User: The target is a STAS domain-containing protein from an uncultured Jatrophihabitans species, possibly one domain of a longer chain. The binder is a nanobody of 116 residues, numbered sequentially along the chain.
Target sequence: MDLDIIEDADVDDRAVLLISGSVDLDSRDKLLAAGRESLGRDDVDGLILDLAGVSFVDSTGIGAFVELSRDAEDRDATFSIRNPSPRVQRLVELVGLADAWTASTDS
Starting nanobody: QVQLVESGGGLVRTGGSLRLSCAASGSDSEDMVYKWYRQAPGLQREWIATIINPRYIFYASSVEGRFTGSRENEETVYLYLNNLEPEDTAVYYCEVIDLLEVEEYWGQGTQVTVSS

A model of the two together, with the target as the first chain:
């Protein structure tokens, strides 16, 4: 399934990318390019990936999230995910990355 | 059920090297993430490395530059321990996360002892 990425309005000076489809080897480079472009904006203090439309994530996809998290950290910016499916949430928890990446939706 | 066997531990002098291995069996999953931990006597278990796949391998700052993870295939990972010091003495554990089944499994550990 192809990955679609739509830029949404910023939230508290953080770029928001609406992600739909599968995050895997075939879509990795597209996700990285979009996330890095968002983090390159001068008026951005972070990156939020909205995963409501994401149906599948494998280890390559998890790696891409880690890579964007590192890119954000290198710029003193934040990285977070929101609206993961129960399966994706569980995977991120098992890998040990949930606490760093899951932000309150009220913020 | 996935079973993990760590191996390669032993007694080594300060400055020495060891290669630890973690072998997983009993799963049909083709997508696994491995993590290495250690626990010294009287201390909490410490995360030391995560091997997501051959492209993405991450280390704790405490072992950065001395330890290197690698992945042979979906069922086997290694941890190369270089320039070992007495404070590296610990039981080293492997954890595997099966991304298809969304489950985690642990080995029983392998002892590493570094003498001065």
């Amino acid at each position: 399934m192809d990955l679609d990425i739509i830029e949404d309005a910023d939230v508290d000076d953080r770029a928001v990318l609406l992600i739909s489809g599968s995050v895997d080897l075939d879509s990795r480079d597209k996700l990285l390019a979009a996330g890095r472009e968002s983090l390159g904006r001068d008026d951005v203090d972070g990156l939020i990936l909205d995963l409501a439309g994401v149906s599948f994530v494998d280890s390559t996809g998890i790696g891409a999230f880690v890579e964007l998290s590192r890119d954000a950290e290198d710029r003193d910016a934040t990285f977070s995910i929101r609206n993961p499916s129960p399966r994706v949430q569980r995977l991120v928890e098992l890998v040990g990355l949930a606490d760093a990446w899951t932000a309150s939706t009220d913020s | 059920q996935v079973q993990l066997v760590e191996s390669g531990g032993g007694l080594v002098r300060t400055g020495g090297s060891l290669r630890l291995s973690c072998a997983a069996s009993g799963s049909d999953s083709e997508d696994m993430v491995y993590k290495w931990y250690r626990q010294a006597p009287g201390l909490q278990r410490e995360w030391i490395a995560t091997i997501i796949n051959p492209r993405y391998i991450f280390y704790a700052s405490s072992v950065e530059g001395r330890f290197t993870g690698s992945r042979e295939n979906e069922e086997t990972v290694y941890l190369y321990l270089n320039n070992l010091e007495p404070e590296d003495t610990a039981v080293y554990y492997c954890e595997v996360i099966d991304l298809l089944e969304v489950e985690e499994y642990w080995g029983q550990g392998t002892q590493v002892t570094v003498s001065s």
How does this starting design sit on the target?

Reply: It uses all three CDR loops. In the model, CDR3 lays I97, L99 and V102 over a greasy strip of the target around L91, L94 and V95, with R87 and R90 at its edge. E104 also touches L94, and the backbone of L99 hydrogen-bonds to R87. In CDR1, the D31 side chain hydrogen-bonds to S59 and its backbone, though it lies near the like-charged D58, while K35 reaches the backbone of V95. In CDR2, I52 rests on S59, Y56 hydrogen-bonds to R28 and E67, F58 covers V66 and R70, and R55 sits near R28, another like charge. The structures are computed, and so is every verdict on whether a change helps, hurts or preserves binding; nothing here is measured. This design is the first reference.

User: Take the double mutant Y56L/E104M. Does it undermine what the reference already does well against the target?

Reply: No, it is predicted to keep pace, so the reference stays unchanged. L56 gives up the tyrosine's hydrogen bonds to R28 and E67 and settles on V66 instead. M104 still covers L94. K35 loses its contacts with V95. Perhaps greasy contact at V66 offsets the lost polar ones, but the two substitutions can't be separated.

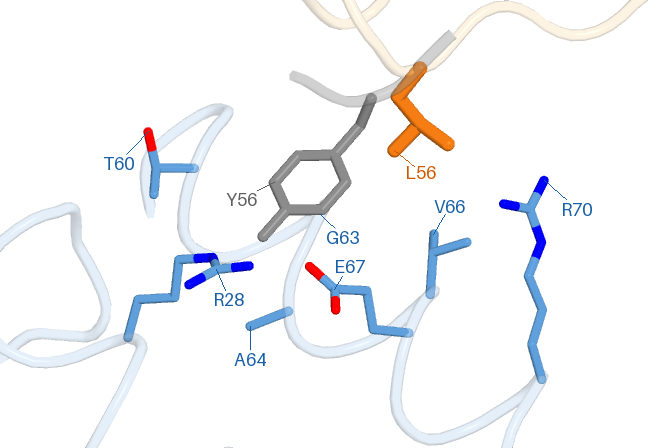
Y56L, with the old side chain in gray, the new one in orange and target residues including R28, V66 and E67 in blue. Dashes in these pictures mark polar contacts in a single prediction; some don't hold up in repeat predictions, and the text doesn't count them.

User: Would the nanobody bind better or worse after L100G?

Reply: Neither; binding should be similar, and the reference stands. L100, in CDR3, makes only slight contact with the target's R87. With glycine there, the binder's backbone hydrogen-bonds to R87. The leucine side chain was doing little at the interface, which probably explains why its removal costs little.

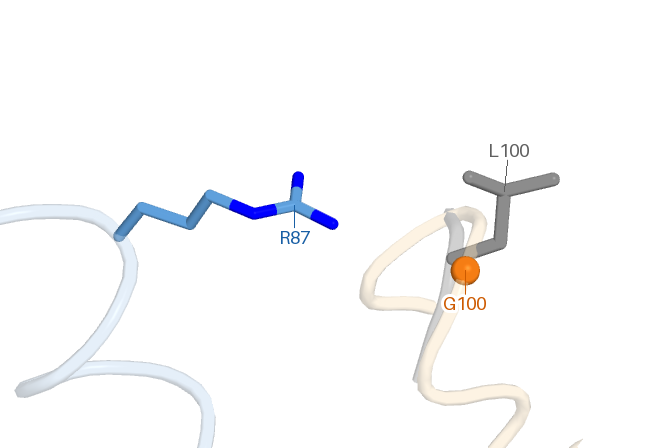
L100G beside the target's R87.

User: Might the D31Y/R55K mutant be expected to bind the target more poorly?

Reply: Yes, poorer binding is expected, and neither substitution is kept. Y31 loses both of D31's hydrogen bonds at S59 and lies against F56 and D58 instead. K55 remains a positive charge near R28, much as R55 was. The tyrosine's larger, aromatic side chain may be a poor substitute for the compact, acidic one, but the pair was judged together.

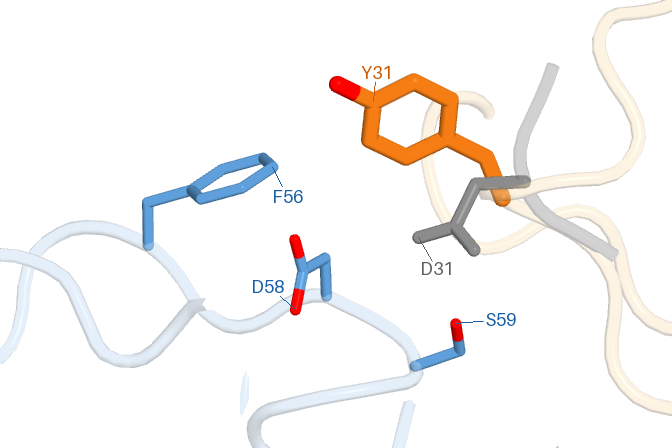
D31Y near the target's F56, D58 and S59.

User: Does F58L/L99R undermine what the reference does well?

Reply: Yes, it is predicted to undermine it severely, and the reference stays put. F58 covers V66 and R70 from CDR2, while L99 is buried against D58, S59 and L91 from CDR3. For the mutant, the model can't place the binder reliably, so there are no new contacts to read. A likely reason is the long, charged arginine in L99's greasy spot, though F58L may contribute.

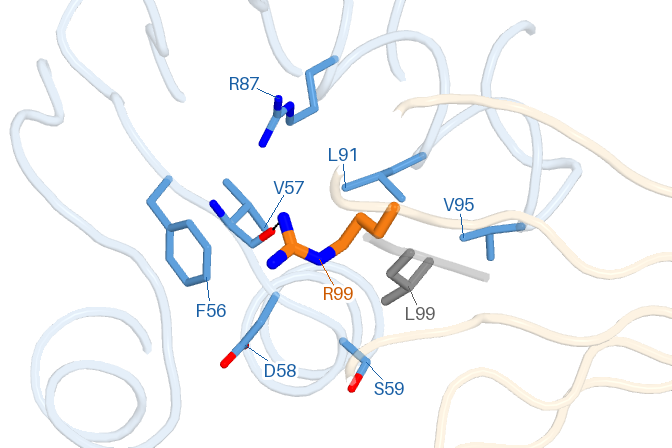
L99R, with target residues including D58, S59, R87 and L91.

User: Would the nanobody bind better or worse after Y56V/E104A?

Reply: Better, by prediction, and both substitutions are carried into a new reference. V56 drops the tyrosine's hydrogen bonds to R28 and E67 but nestles against G63 and V66. A104 hardly contacts L94, where E104 had rested. Nearby, the backbone of I57 gains a hydrogen bond to R70. A small, greasy side chain plausibly suits the G63 and V66 surface, but removing the charge at 104 could matter just as much.

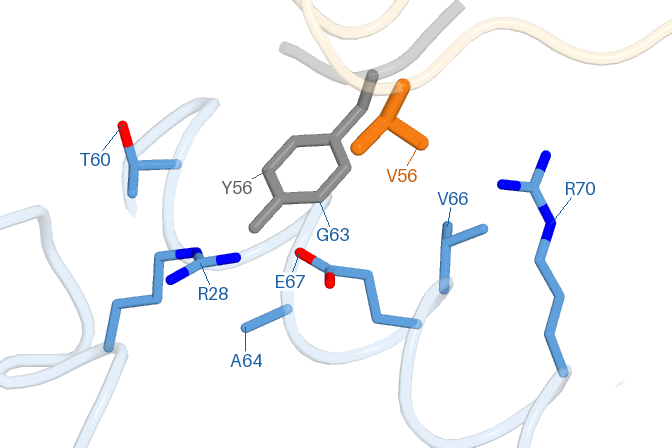
Y56V, with target residues including G63, V66 and E67.

User: Might the R55E mutant be expected to bind more poorly?

Reply: No; binding should be similar, and R55 stays in the reference. R55 sits in CDR2 close to the target's R28, positive beside positive. Glutamate reverses the charge, which could in principle attract R28, yet E55 forms no lasting contact in the model. That probably leaves little to gain or lose.

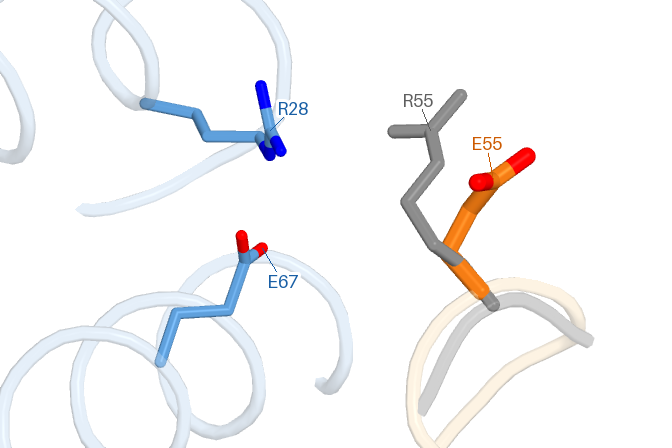
R55E near the target's R28 and E67.

User: Does L100G/E103R, made on the new reference, undermine what it does well?

Reply: No, it is predicted to build on it, and both substitutions join the reference. The backbone at 100 keeps its hydrogen bond to R87, and R103 grazes L94 just as E103 did. Elsewhere, R55 now rests on R28 and V56 on E67, while K35 loses a hydrogen bond to the backbone of L94 and I97 loses V95. These mixed changes don't clearly explain the gain. L100G alone made no difference in the starting design, so E103R, or the pairing, is the likelier source.

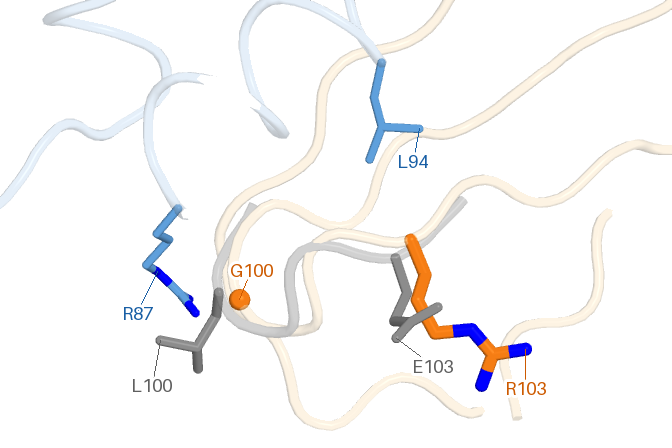
L100G/E103R near the target's R87 and L94.

User: Would the nanobody bind better or worse after I97F?

Reply: Far worse, apparently, by the model's judgment, so I97 stays. Both side chains lie on L94, so the direct contact survives. What disappears is nearby in CDR3: G100's backbone hydrogen bond to R87 and V102's contact with the same residue. The bulkier aromatic ring may push the loop out of its best fit.

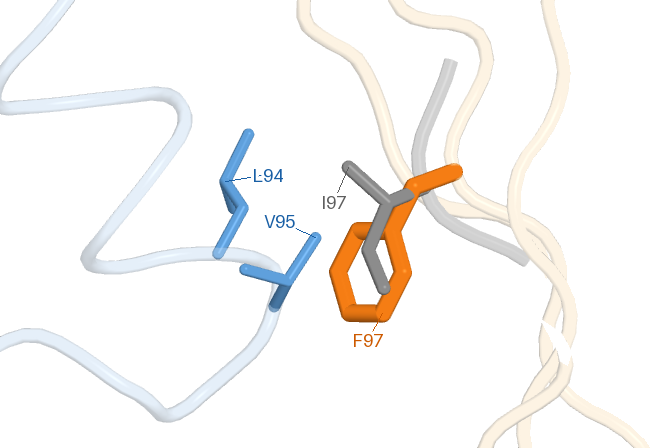
I97F against the target's L94 and V95.

User: Might D31E be expected to bind the target more poorly?

Reply: Yes, poorer binding is expected, and D31 is retained. E31 keeps the hydrogen bonds to S59 and its backbone, and also the uncomfortable closeness to D58. It loses the snug contact with S59, and the backbone hydrogen bonds from I57 to R70 and G100 to R87 vanish too. With the charge unchanged, the extra length is the probable culprit.

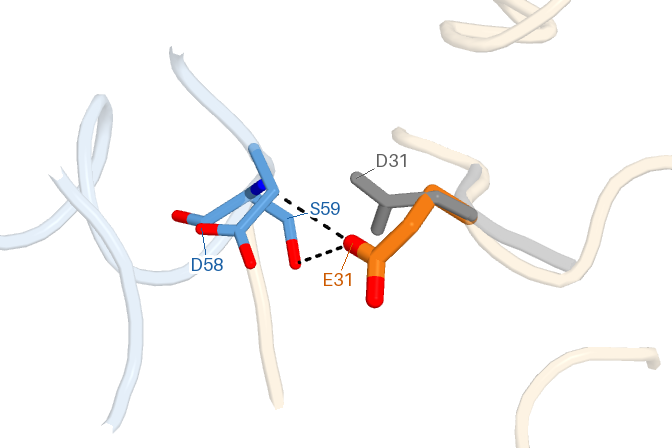
D31E near the target's D58 and S59.

User: Does K35L/G100Q undermine what the reference does well?

Reply: Yes, it is predicted to undermine it, and neither substitution is kept. K35's side chain hydrogen-bonds to the backbone of V95 and lies along that residue; L35 only grazes it and, being nonpolar, can't make the bond. Q100 loses the backbone hydrogen bond to R87. Either loss could be responsible.

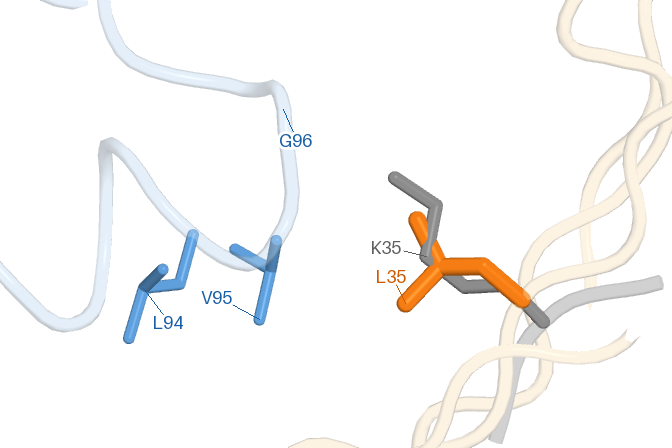
K35L near the target's L94, V95 and G96.

User: Would the nanobody bind better or worse after L99K/V102D?

Reply: Far worse, according to the prediction, and the reference is unchanged. L99 covers D58, S59 and L91, and V102 covers R87, R90 and L91. Once more the model finds no dependable placement for the mutant, so its contacts are unknown. Two charges replacing two greasy side chains around L91 would plausibly break up that patch, though the share of each is unresolved.

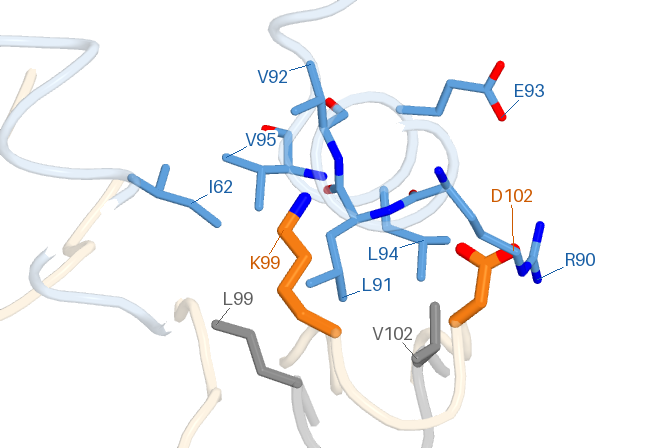
L99K/V102D laid onto the earlier design's pose, with target residues including R90, L91, L94 and V95.

User: Might the D31N/F58L mutant be expected to bind more poorly?

Reply: No; binding should be similar, and the reference keeps D31 and F58. That is surprising from the contacts. N31 loses the hydrogen bonds at S59 and only skims D58 and S59, while L58 loses F58's firm hold on V66 and L97. I52 also leaves S59, and L99 gains I62. Asparagine does remove the negative charge beside D58, which may compensate in part.

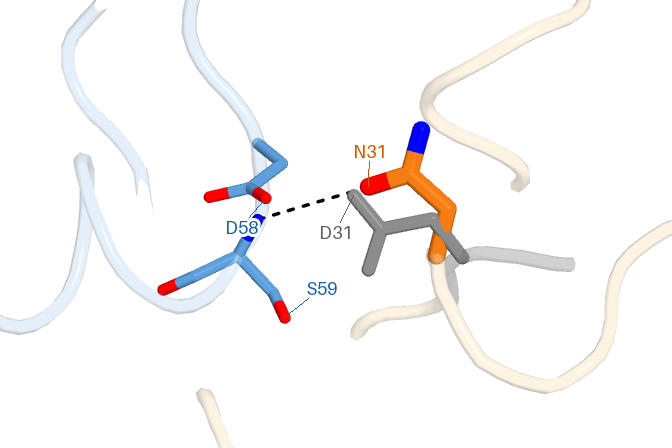
D31N near the target's D58 and S59.

User: Does V33I undermine what the reference does well?

Reply: No, it is predicted to build on it, and I33 enters the reference. V33, in CDR1, rests on V95 alone; I33 reaches S59, I62 and V95. K35 regains its hydrogen bond to the backbone of L94 and I97 its contact with V95, while G100's backbone loses R87. One more carbon on a greasy side chain likely fills this spot more completely.

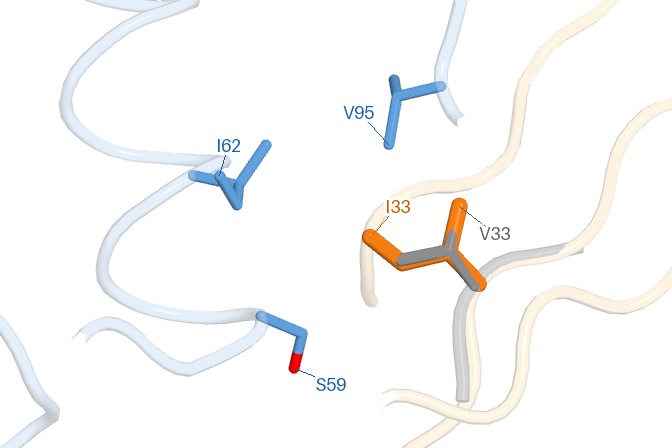
V33I among the target's S59, I62 and V95.

User: Would the nanobody bind better or worse after I52Q?

Reply: Far worse, the model suggests, so I52 remains. In the current reference, I52 lies on I62. Q52 shifts to G63, and though F58 gains R70, I33 loses V95, and K35 loses its hydrogen bond to L94's backbone and its close contact with V95. A polar side chain is probably a poor match for the greasy surface at I62.

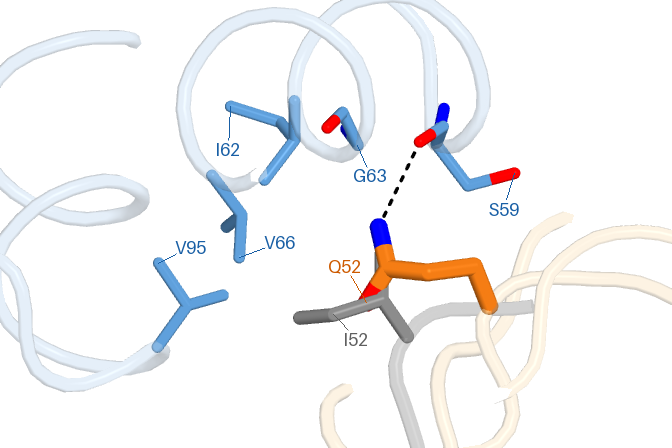
I52Q, with target residues including I62, G63 and V95.

User: Might T50F/I52V be expected to bind the target more poorly?

Reply: Yes, poorer binding is expected, and the reference keeps T50 and I52. F50 gains firm contacts that T50 lacked, with V66, V95 and L97, and V52 still covers I62 while adding G63. Yet K35 again loses its bond to L94's backbone and its close contact with V95, and I57 its backbone hydrogen bond to R70. The large ring at 50 may disturb its neighbors, but the smaller side chain at 52 can't be ruled out.

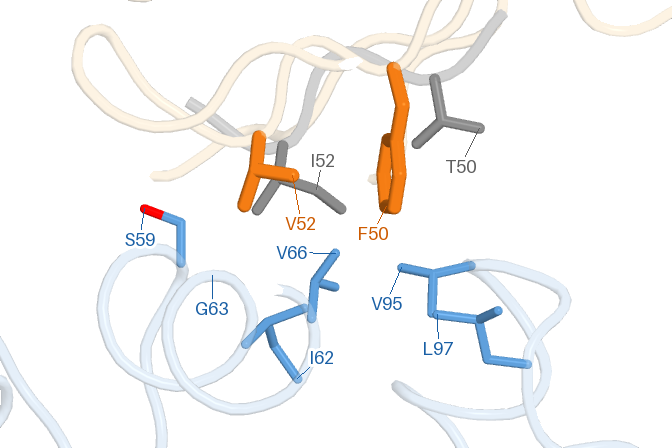
I52V/T50F, with target residues including I62, V66, V95 and L97.

User: Does N53T undermine what the reference does well?

Reply: No, it is predicted to keep pace, and N53 stays. N53's side chain hydrogen-bonds to the backbone of S59; T53 merely brushes S59 and T60. That single bond apparently contributes little.

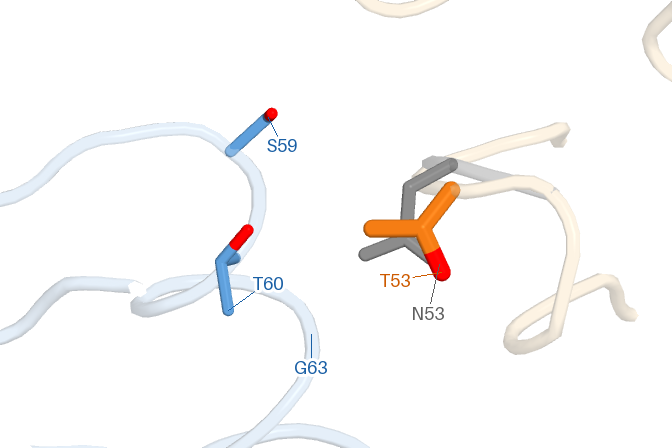
N53T near the target's S59, T60 and G63.

User: Which design is the overall best, and how does it compare with the start?

Reply: It is the reference carrying V33I, Y56V, L100G, E103R and E104A, predicted to bind far better than the starting design. Whether it really binds is unknown.
Best design: QVQLVESGGGLVRTGGSLRLSCAASGSDSEDMIYKWYRQAPGLQREWIATIINPRVIFYASSVEGRFTGSRENEETVYLYLNNLEPEDTAVYYCEVIDLGEVRAYWGQGTQVTVSS

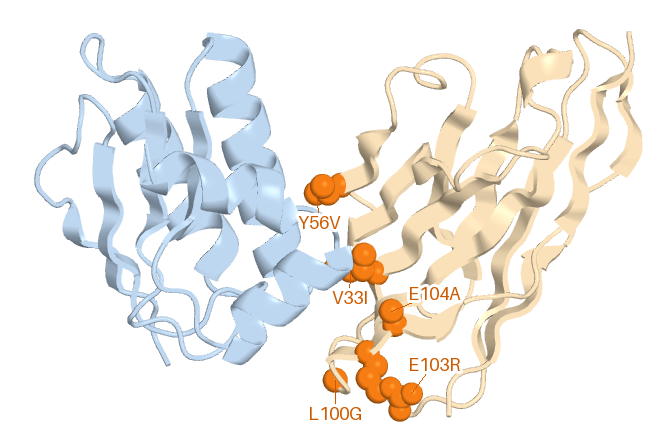
The whole final complex, with the target in pale blue, the binder in pale orange and the side chains that differ from the start as orange spheres.

User: What does this target want from a binder?

Reply: The predictions favor a greasy core with a few well-placed polar contacts. In CDR3, I97, L99 and V102 should stay aliphatic to cover L91, L94 and V95. Avoid an aromatic ring at 97 and charge at 99; charge at 102 is suspect, but was tried only alongside L99K.

Beside that core, isoleucine is favored at 33 and 52, against S59, I62 and V95. Avoid a polar side chain at 52, and be wary of a large ring at 50. At 56, a small greasy residue looks better than tyrosine, though V56 arrived together with A104.

At 31, aspartate is the safest choice: glutamate does worse, tyrosine did worse alongside R55K, and asparagine held level alongside F58L. K35 seems worth keeping for its hydrogen bonds to the target's backbone, though the evidence is mixed: Y56L/E104M lost its contacts at no predicted cost. F58 covers V66 and L97, but leucine may serve.

Positions 53, 55 and 100 look forgiving, since N53T, R55E and L100G each changed little alone. E103R is promising, but was seen only with L100G.